Editing a nanobody against an Alcaligenaceae acylphosphatase

The starting design is a nanobody that sits across a helix and a neighboring strand of an acylphosphatase from Alcaligenaceae. All structures and outcomes here are computed rather than measured, so every effect on binding is a prediction.

Target sequence: MADCETVEVCVKGRVQGVGFRASALRHAHLYGVKGWVSNAANGSVELVLQGSTDAIDQMVSWLHIGPEQAQVEQVDIQRSYTDKRYDFFDIR

Starting nanobody: EVQLVESGGGVVQPGGSLRLSCAASGFTIDYYMMYWYRQAAGIERELIAAISSRGNAAYVDSVKGRFTISRDNSENTMYLQMNSLRAEDTGLYYCARNDYITVGDRRRLSGDKSWGQGTLVTVSS

Co-folded model of the target and the binder:
């Protein structure tokens, strides 16, 4: 519980229609990150990441790169103080 | 004044190696995410590698396995080790630092970055 952090992330750039959500699911599984990823109406990709500080840090580092077809221009990160628990990482 | 100075560029044969340095002044790199970008002629500057303040690195597929980003906080310097260089790696290489903004009582990574002047890498047969 105390070692479980949650962050909200918005990834901007050419990030939709490039396999971003599927790749995020694979990387979240690799790093042990829970939460979700979704395409937003404004063309960004939104995520919630929950896990250890190091797991989230690994995931965020990857999010700056994205899958091969993506061009990530900006990553916005905001800590969330929710008490909600995620058991899985879902595509929404 | 925040300054980033790249060095280590040069002319190298395909298959060769170079190590780039990014010396920071005006801030300590300890708490910043750091980046390497490159720009070939006529093309937009592209991100190629990122490293978190904790040392976790990520790479674009085109350089993964060939390039290694690293940081030495005691020297206030970031590095890019480039191995197995190819003609398409030719370009001007920039280091960059993320900026932060405060929104209320929260801290957010900004999309804005502080940039160096670049160091030229030429890979020619």
């Amino acid at each position: 519980m105390a070692d479980c952090e949650t962050v909200e992330v918005c990834v901007k750039g050419r990030v939709q229609g490039v396999g971003f959500r599927a790749s995020a699911l694979r990387h979240a599984h690799l790093y042990g990150v829970k939460g979700w990823v979704s395409n937003a109406a404004n063309g960004s990709v939104e995520l919630v990441l929950q896990g250890s500080t190091d797991a989230i840090d690994q995931m965020v580092s990857w999010l700056h790169i994205g899958p091969e077809q993506a061009q990530v221009e900006q990553v916005d990160i905001q800590r969330s103080y929710t008490d909600k628990r995620y058991d899985f990482f879902d595509i929404r | 004044e925040v300054q980033l100075v790249e060095s280590g560029g040069g002319v190298v044969q395909p298959g060769g190696s170079l190590r780039l340095s990014c010396a920071a002044s005006g801030f300590t790199i300890d708490y910043y995410m750091m980046y390497w970008y490159r720009q070939a002629a006529g093309i937009e500057r592209e991100l190629i590698a990122a490293i978190s303040s904790r040392g976790n690195a990520a790479y674009v597929d085109s350089v993964k396995g060939r390039f290694t980003i690293s940081r030495d906080n005691s020297e206030n310097t970031m590095y890019l080790q480039m191995n197995s260089l190819r003609a398409e790696d030719t370009g001007l290489y920039y280091c960059a630092r993320n900026d932060y903004i405060t929104v209320g009582d929260r801290r957010r990574l900004s999309g804005d970055k502080s940039w160096g002047q670049g160091t030229l890498v030429t890979v020619s047969s």

Numbering runs sequentially along each chain and follows no antibody scheme. In the binder's CDR2, S52, R54 and N56 meet the acidic start of the target helix at D54 and D57. Farther along, CDR1 residues M33 and Y35 rest on target H64, and framework residues L47 and V60 cover target I65. CDR3 reaches the strand, where binder R106, R108 and L109 contact target Q78, D76 and I77, respectively. Each round modifies the template, meaning the best design so far, and is judged against it.

Round 1 combines S52F+R54N+G111Y and is strongly disfavored by the calculation. In the template, S52 hydrogen bonds to target D57, R54 forms a salt bridge with target D54, and G111 only grazes target Q74. The variant cannot be placed reliably on the target. Losing polar partners for the acidic patch is a plausible cause, though the edits are not separated.

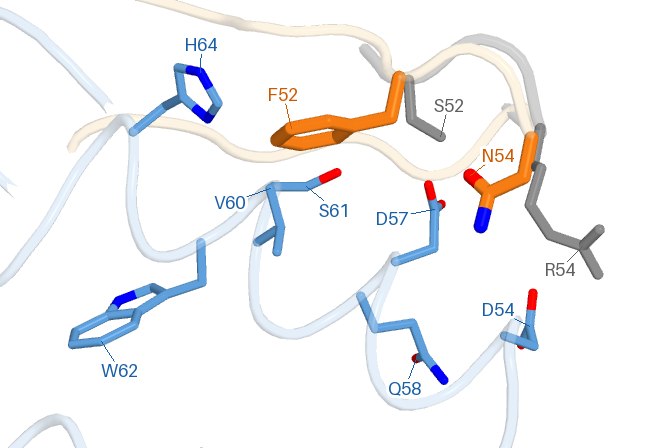
R54N and S52F overlaid on the template's pose near target D54, D57 and S61, with old side chains gray, new ones orange and target residues blue. The close-ups each come from a single predicted structure, whose polar contacts are dashed; the text counts only contacts that most of the models share.

In round 2, R54N+Y59F+R108F is predicted to bind far worse, with no dependable placement. The edits remove the arginines that pair with target D54 and D76, while binder Y59 had only marginal contact with target I65. R54N is shared with round 1, which makes it a suspect without establishing its role.

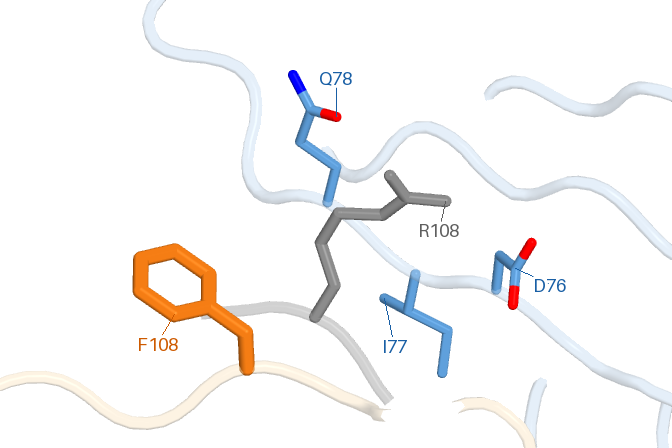
R108F, with the variant overlaid on the template's pose, beside target D76, I77 and Q78.

Round 3 tests R107F, and predicted binding is essentially unchanged. The arginine just brushes target I77, and the phenylalanine just brushes target I77 and Q78. Neither side chain appears to contribute much, and the starting design remains the template.

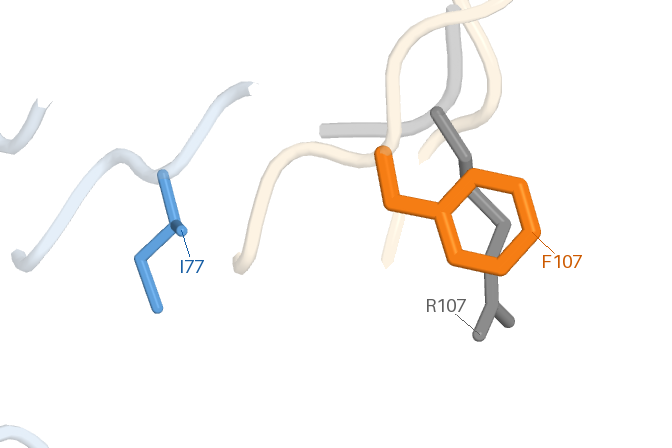
R107F beside target I77.

S52D, in round 4, is heavily disfavored by the calculation. The serine hydroxyl that bonds to target D57 gives way to a carboxylate, and the model finds no convincing bound arrangement. The likely reason is that a hydrogen bond donor has become a negative charge facing another negative charge.

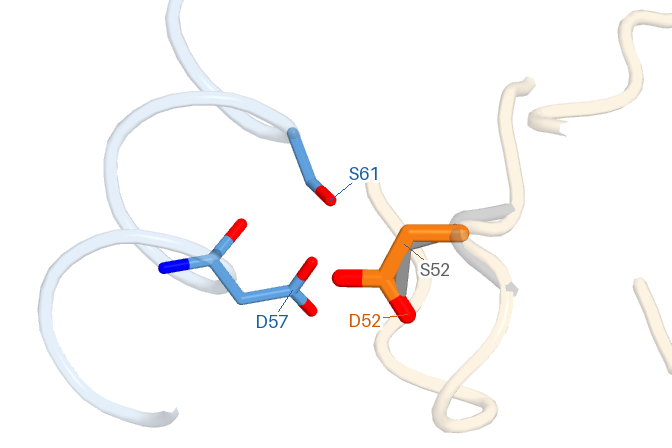
S52D overlaid on the template's pose, near target D57 and S61.

Round 5 introduces G111T, which the calculation treats as neutral. Glycine skims target Q74, and threonine skims target E73 and Q74. The added side chain finds no firm partner at this edge of the interface and is not kept.

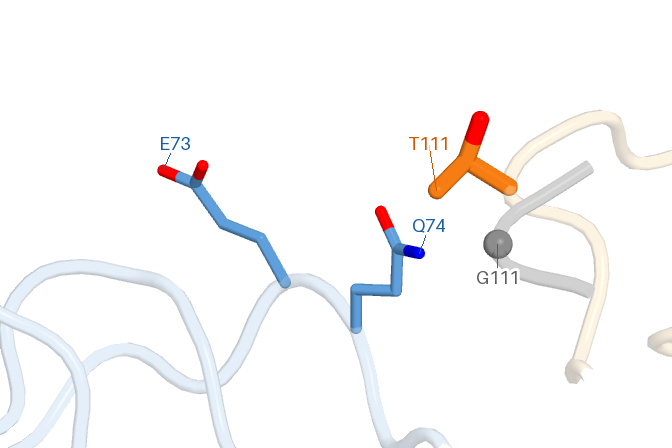
G111T next to target E73 and Q74.

With S110G in round 6, the nanobody is predicted to bind better. The serine has no consistent target contact, and the glycine lies only at the fringe of target E73 and Q74. Its neighbor L109, however, gains a main-chain hydrogen bond to the backbone of target V75. Glycine's conformational freedom may let CDR3 settle against the strand. S110G enters the template.

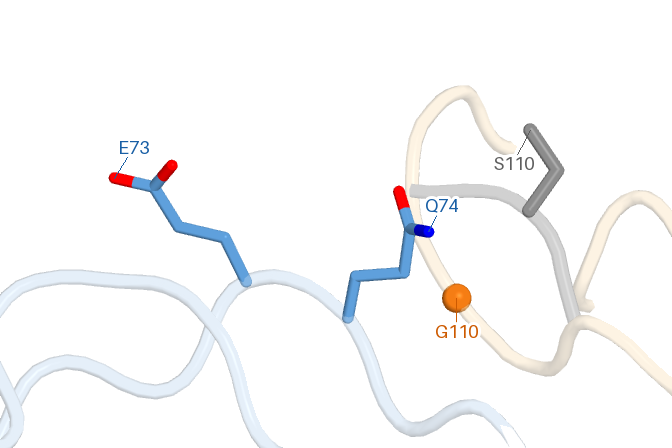
S110G near target E73 and Q74, with the old binder overlaid on the new pose.

Round 7 makes G110L, and the variant is predicted to bind worse. Leucine finds no lasting contact where glycine brushed the target. Although binder Y100 now rests on target Q74, R106 loses a hydrogen bond to target Q78, R107 loses its backbone pairing with target I77, and L109 leaves target H64. A bulky residue here seems to disturb the seating of the surrounding loop, and glycine stays.

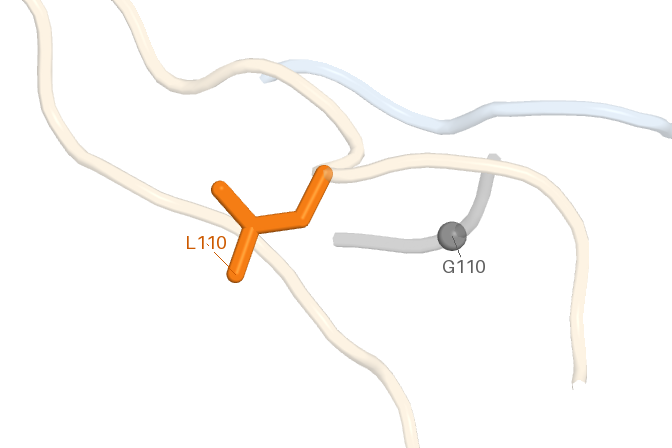
G110L, with the old binder overlaid on the new pose and no target residue near enough to draw.

The edit in round 8, R108K, is disfavored by the calculation. Arginine lies against target Q74 and D76 and forms a salt bridge with the latter, whereas lysine keeps only the packing on D76. The hydrogen bond from binder Y35 to target H64 also disappears. Conserving the charge does not conserve the contacts, but it is unclear which loss matters.

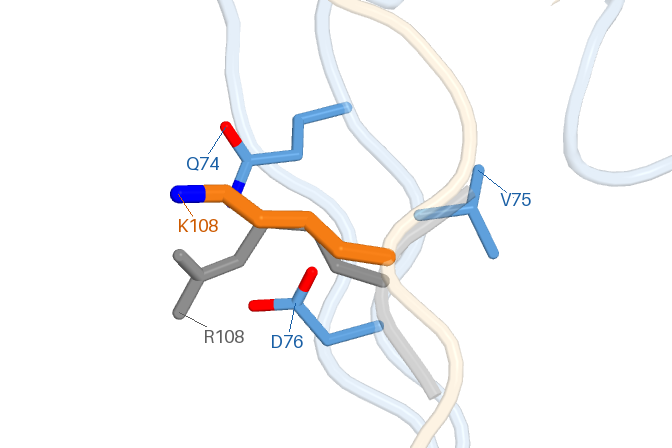
R108K beside target Q74, V75 and D76.

Round 9 applies M33Q+R54K+G110T, which is predicted to bind much worse and yields no trustworthy complex. The edits replace the methionine lying on target S61 and H64, the arginine paired with target D54, and the newly adopted glycine. Any of them could contribute.

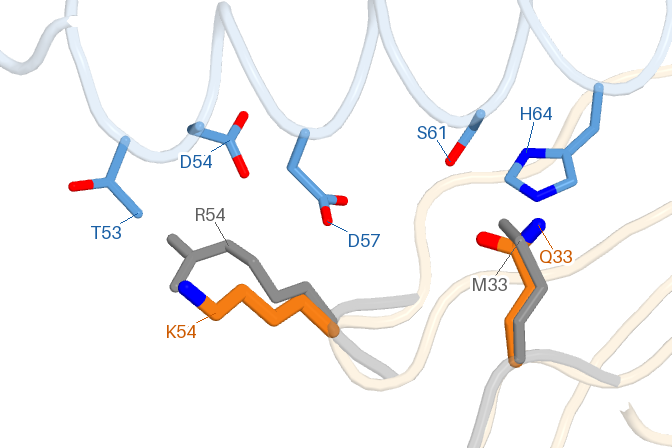
M33Q and R54K overlaid on the template's pose, near target T53, D54, D57, S61 and H64.

In round 10, L109Y is favored by the calculation. Like leucine, tyrosine sits against target H64 and I77 and keeps the backbone hydrogen bond to target V75. The only new feature is that binder R108 comes near the similarly charged target K12, so the contacts do not explain the gain. The aromatic ring may simply fill the space between helix and strand more fully. The template now carries L109Y+S110G.

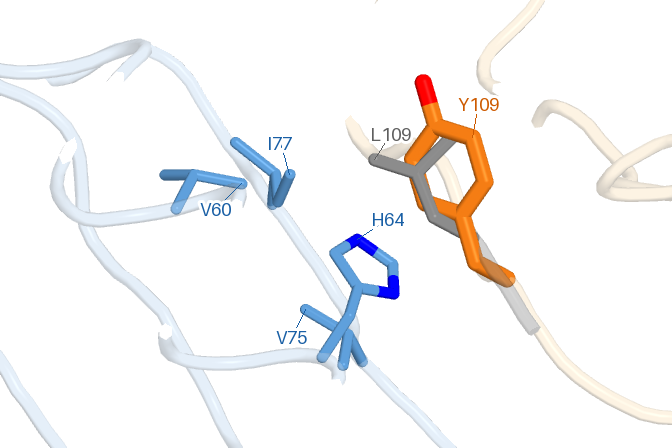
L109Y among target V60, H64, V75 and I77.

Round 11 tries R108S, with no appreciable change in predicted binding. Serine gives up the salt bridge to target D76 but hydrogen bonds to target Q74 and D76, and it removes the positive charge near target K12. Elsewhere, binder A58 gains packing on target S61 and W62, while R54 loses packing on target D54. These changes may offset one another, and the template keeps arginine.

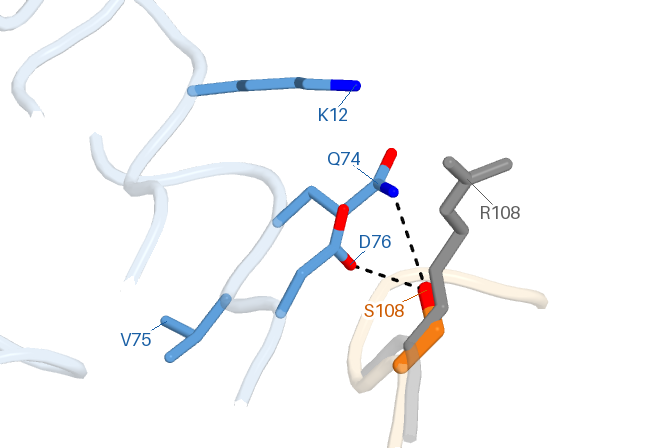
R108S near target K12, Q74, V75 and D76.

M33N+Y35W+R108Q, in round 12, is predicted to bind far worse, and no reliable docked structure emerges. In the template, M33 and Y35 both lie against target H64, and Y35 also hydrogen bonds to it. Since position 108 has just tolerated losing its salt bridge to target D76, the CDR1 edits are the likelier cause, although neither is isolated.

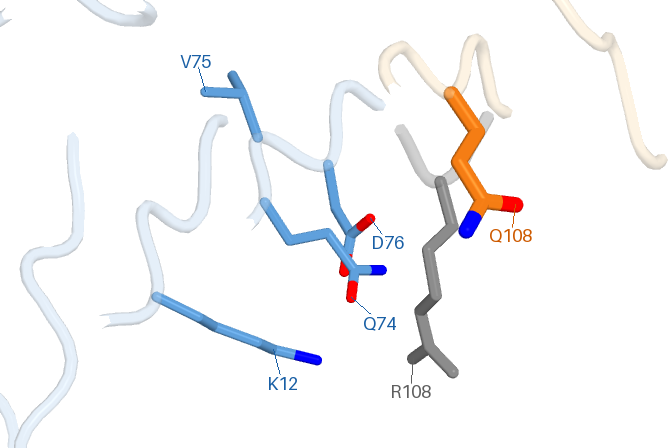
R108Q with target K12, Q74, V75 and D76.

Round 13 makes R54Y, which the calculation disfavors. Tyrosine preserves the packing on target T53 and D57 but loses both the packing and the salt bridge with target D54. This acidic end of the helix appears to suit arginine better than a neutral ring.

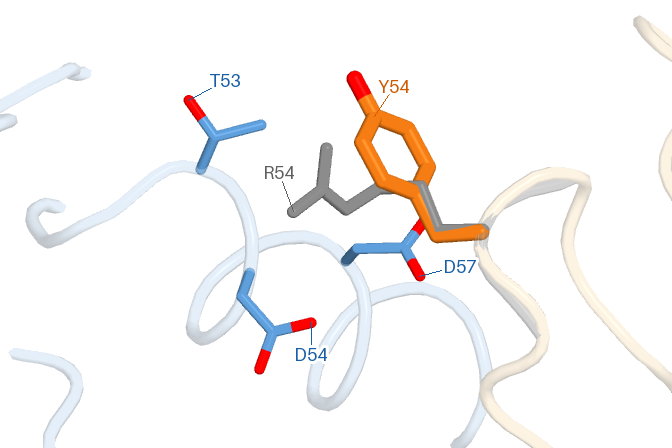
R54Y beside target T53, D54 and D57.

In round 14, R108I leaves predicted binding about level and is not adopted. Isoleucine still lies on target Q74 and D76, without the salt bridge or the charge near target K12. Binder A58 gains contact with target S61 and W62, while R54 loses packing on target D54 and N56 loses a backbone hydrogen bond with target S61. Together with round 11, this suggests that the salt bridge at 108 is dispensable.

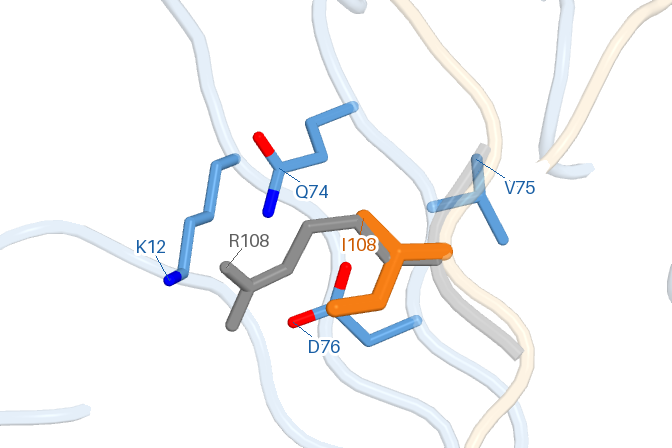
R108I near target K12, Q74, V75 and D76.

Round 15 combines Y59F+R107L+G110A and is predicted to bind worse. Position 59 still only grazes target I65, and position 107 keeps its backbone pairing with target I77. A110 now rests on target Q74, and A58 gains contact with target S61 and W62. These contacts do not account for the decline. Losing glycine's flexibility would fit rounds 6 and 7, but the other edits cannot be excluded.

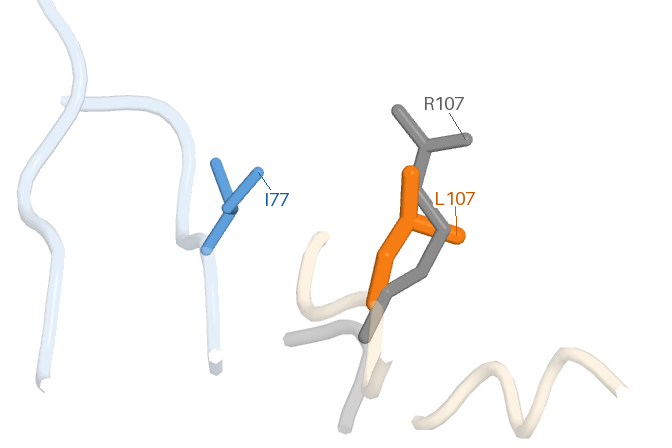
R107L beside target I77.

N56P, in round 16, is sharply disfavored by the calculation. The asparagine hydrogen bonds to target D54 and D57, lies against target Q58, and shares a backbone hydrogen bond with target S61. With proline, the model cannot settle on a binding position. Proline has no hydrogen bond donor and constrains the backbone, so it probably dismantles this polar network.

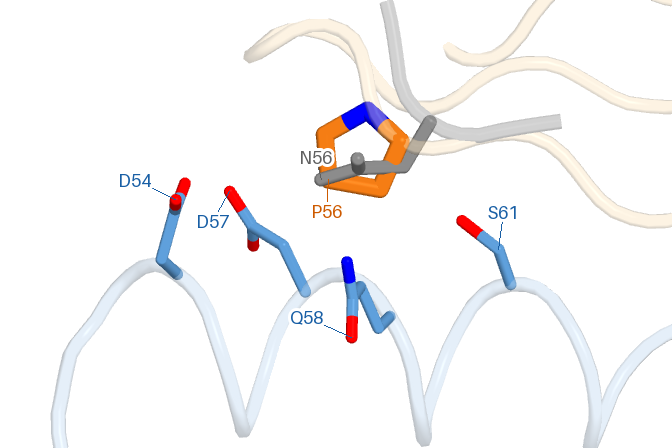
N56P among target D54, D57, Q58 and S61.

Round 17 tests M33G, and the result is far worse predicted binding. Glycine removes the whole side chain that covers target S61 and H64, and the variant has no credible placement. Because this edit stands alone, it points to methionine's packing on the helix as an important support.

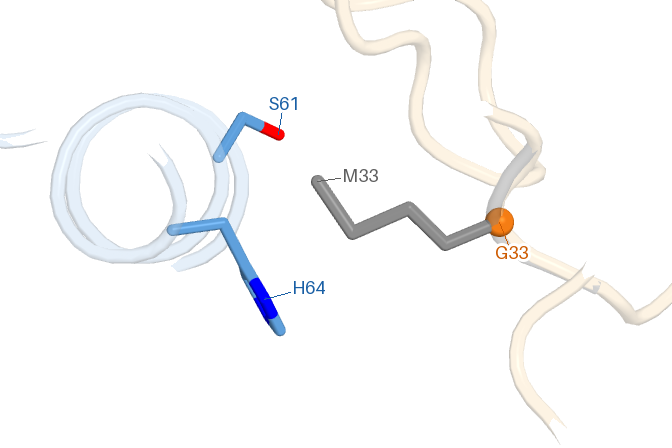
M33G overlaid on the template's pose, near target S61 and H64.

In round 18, A58L+R108Y+Y109K is strongly disfavored by the calculation, which leaves its bound position uncertain. In the template, A58 touches target I65, R108 pairs with target D76, and Y109 lies against target H64 and I77. Leucine may crowd the helix, and lysine may bring a charge into a site suited to leucine or tyrosine, but the individual effects are unresolved.

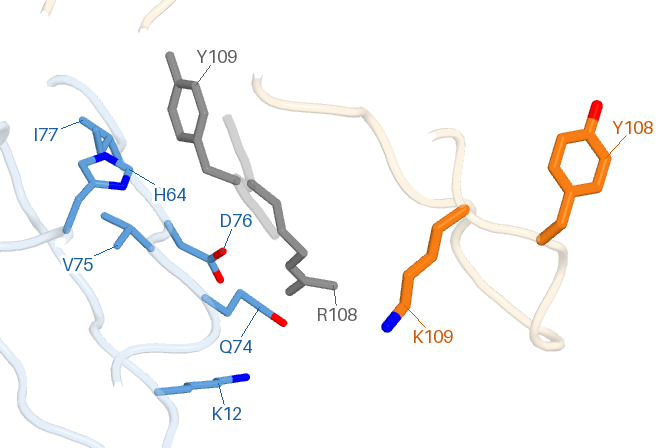
R108Y and Y109K overlaid on the template's pose, near target K12, H64, D76 and I77.

Round 19 introduces I101P+R108S+D112S, which is predicted to bind far better and becomes the template. S108 replaces the salt bridge to target D76 with a hydrogen bond and removes the charge near target K12. Positions 101 and 112 have no persistent target contact before or after. Binder D105 gains a backbone pairing with target R79, and binder A58 and V60 gain packing on target S61 and I65, respectively. R108S alone was neutral on the same template, so the gain appears to need I101P, D112S or both. They may reshape CDR3 so that it follows the strand farther.

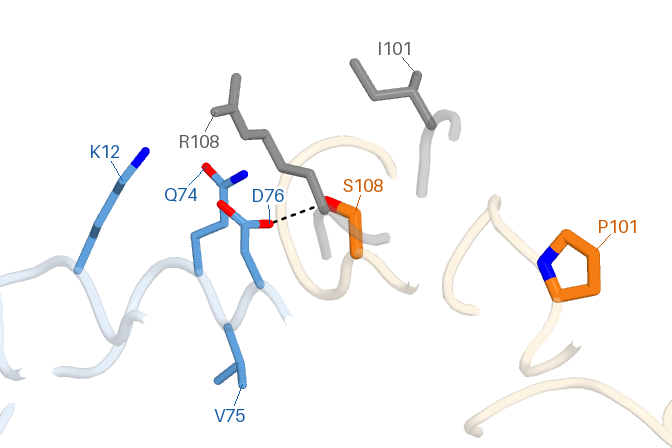
R108S and I101P, with target K12, Q74, V75 and D76.

The best design overall is that of round 19. It carries I101P+R108S+L109Y+S110G+D112S, has a confidently modeled interface, and is predicted to bind far better than the starting nanobody.

Final nanobody: EVQLVESGGGVVQPGGSLRLSCAASGFTIDYYMMYWYRQAAGIERELIAAISSRGNAAYVDSVKGRFTISRDNSENTMYLQMNSLRAEDTGLYYCARNDYPTVGDRRSYGGSKSWGQGTLVTVSS

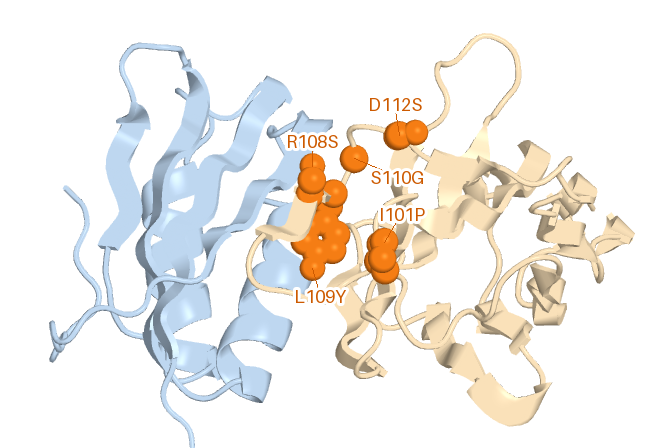
The whole final complex, with the target pale blue, the binder pale orange and the side chains that differ from the start as orange spheres.

Along the target helix, the predictions favor keeping the binder's original contacts. Target D54 and D57 are well served by hydrogen bond donors and a positive charge, supplied by binder S52, N56 and R54. Target S61, H64 and I65 take mostly nonpolar packing from binder M33, Y35, L47, A58 and V60, with Y35 adding a hydrogen bond. Single edits argue against an acid at 52, tyrosine at 54, proline at 56 and removal of the side chain at 33. Binder D61 remains near the like charge of target E68, with an untested effect.

Along the target strand, the predictions favor a CDR3 that pairs backbone to backbone, with binder D105, R107 and Y109 facing target R79, I77 and V75. Hydrogen bonds from binder D105 to target Y81 and from R106 to target Q78 accompany this pairing. Tyrosine is preferred to leucine at 109, and glycine to serine or leucine at 110, where bulk is best avoided. Position 108 accepts serine or isoleucine in place of arginine, although lysine is disfavored. Proline at 101 and serine at 112 are favored as a set with S108, which suggests that residues shaping the loop matter even when they have no steady contact with the target.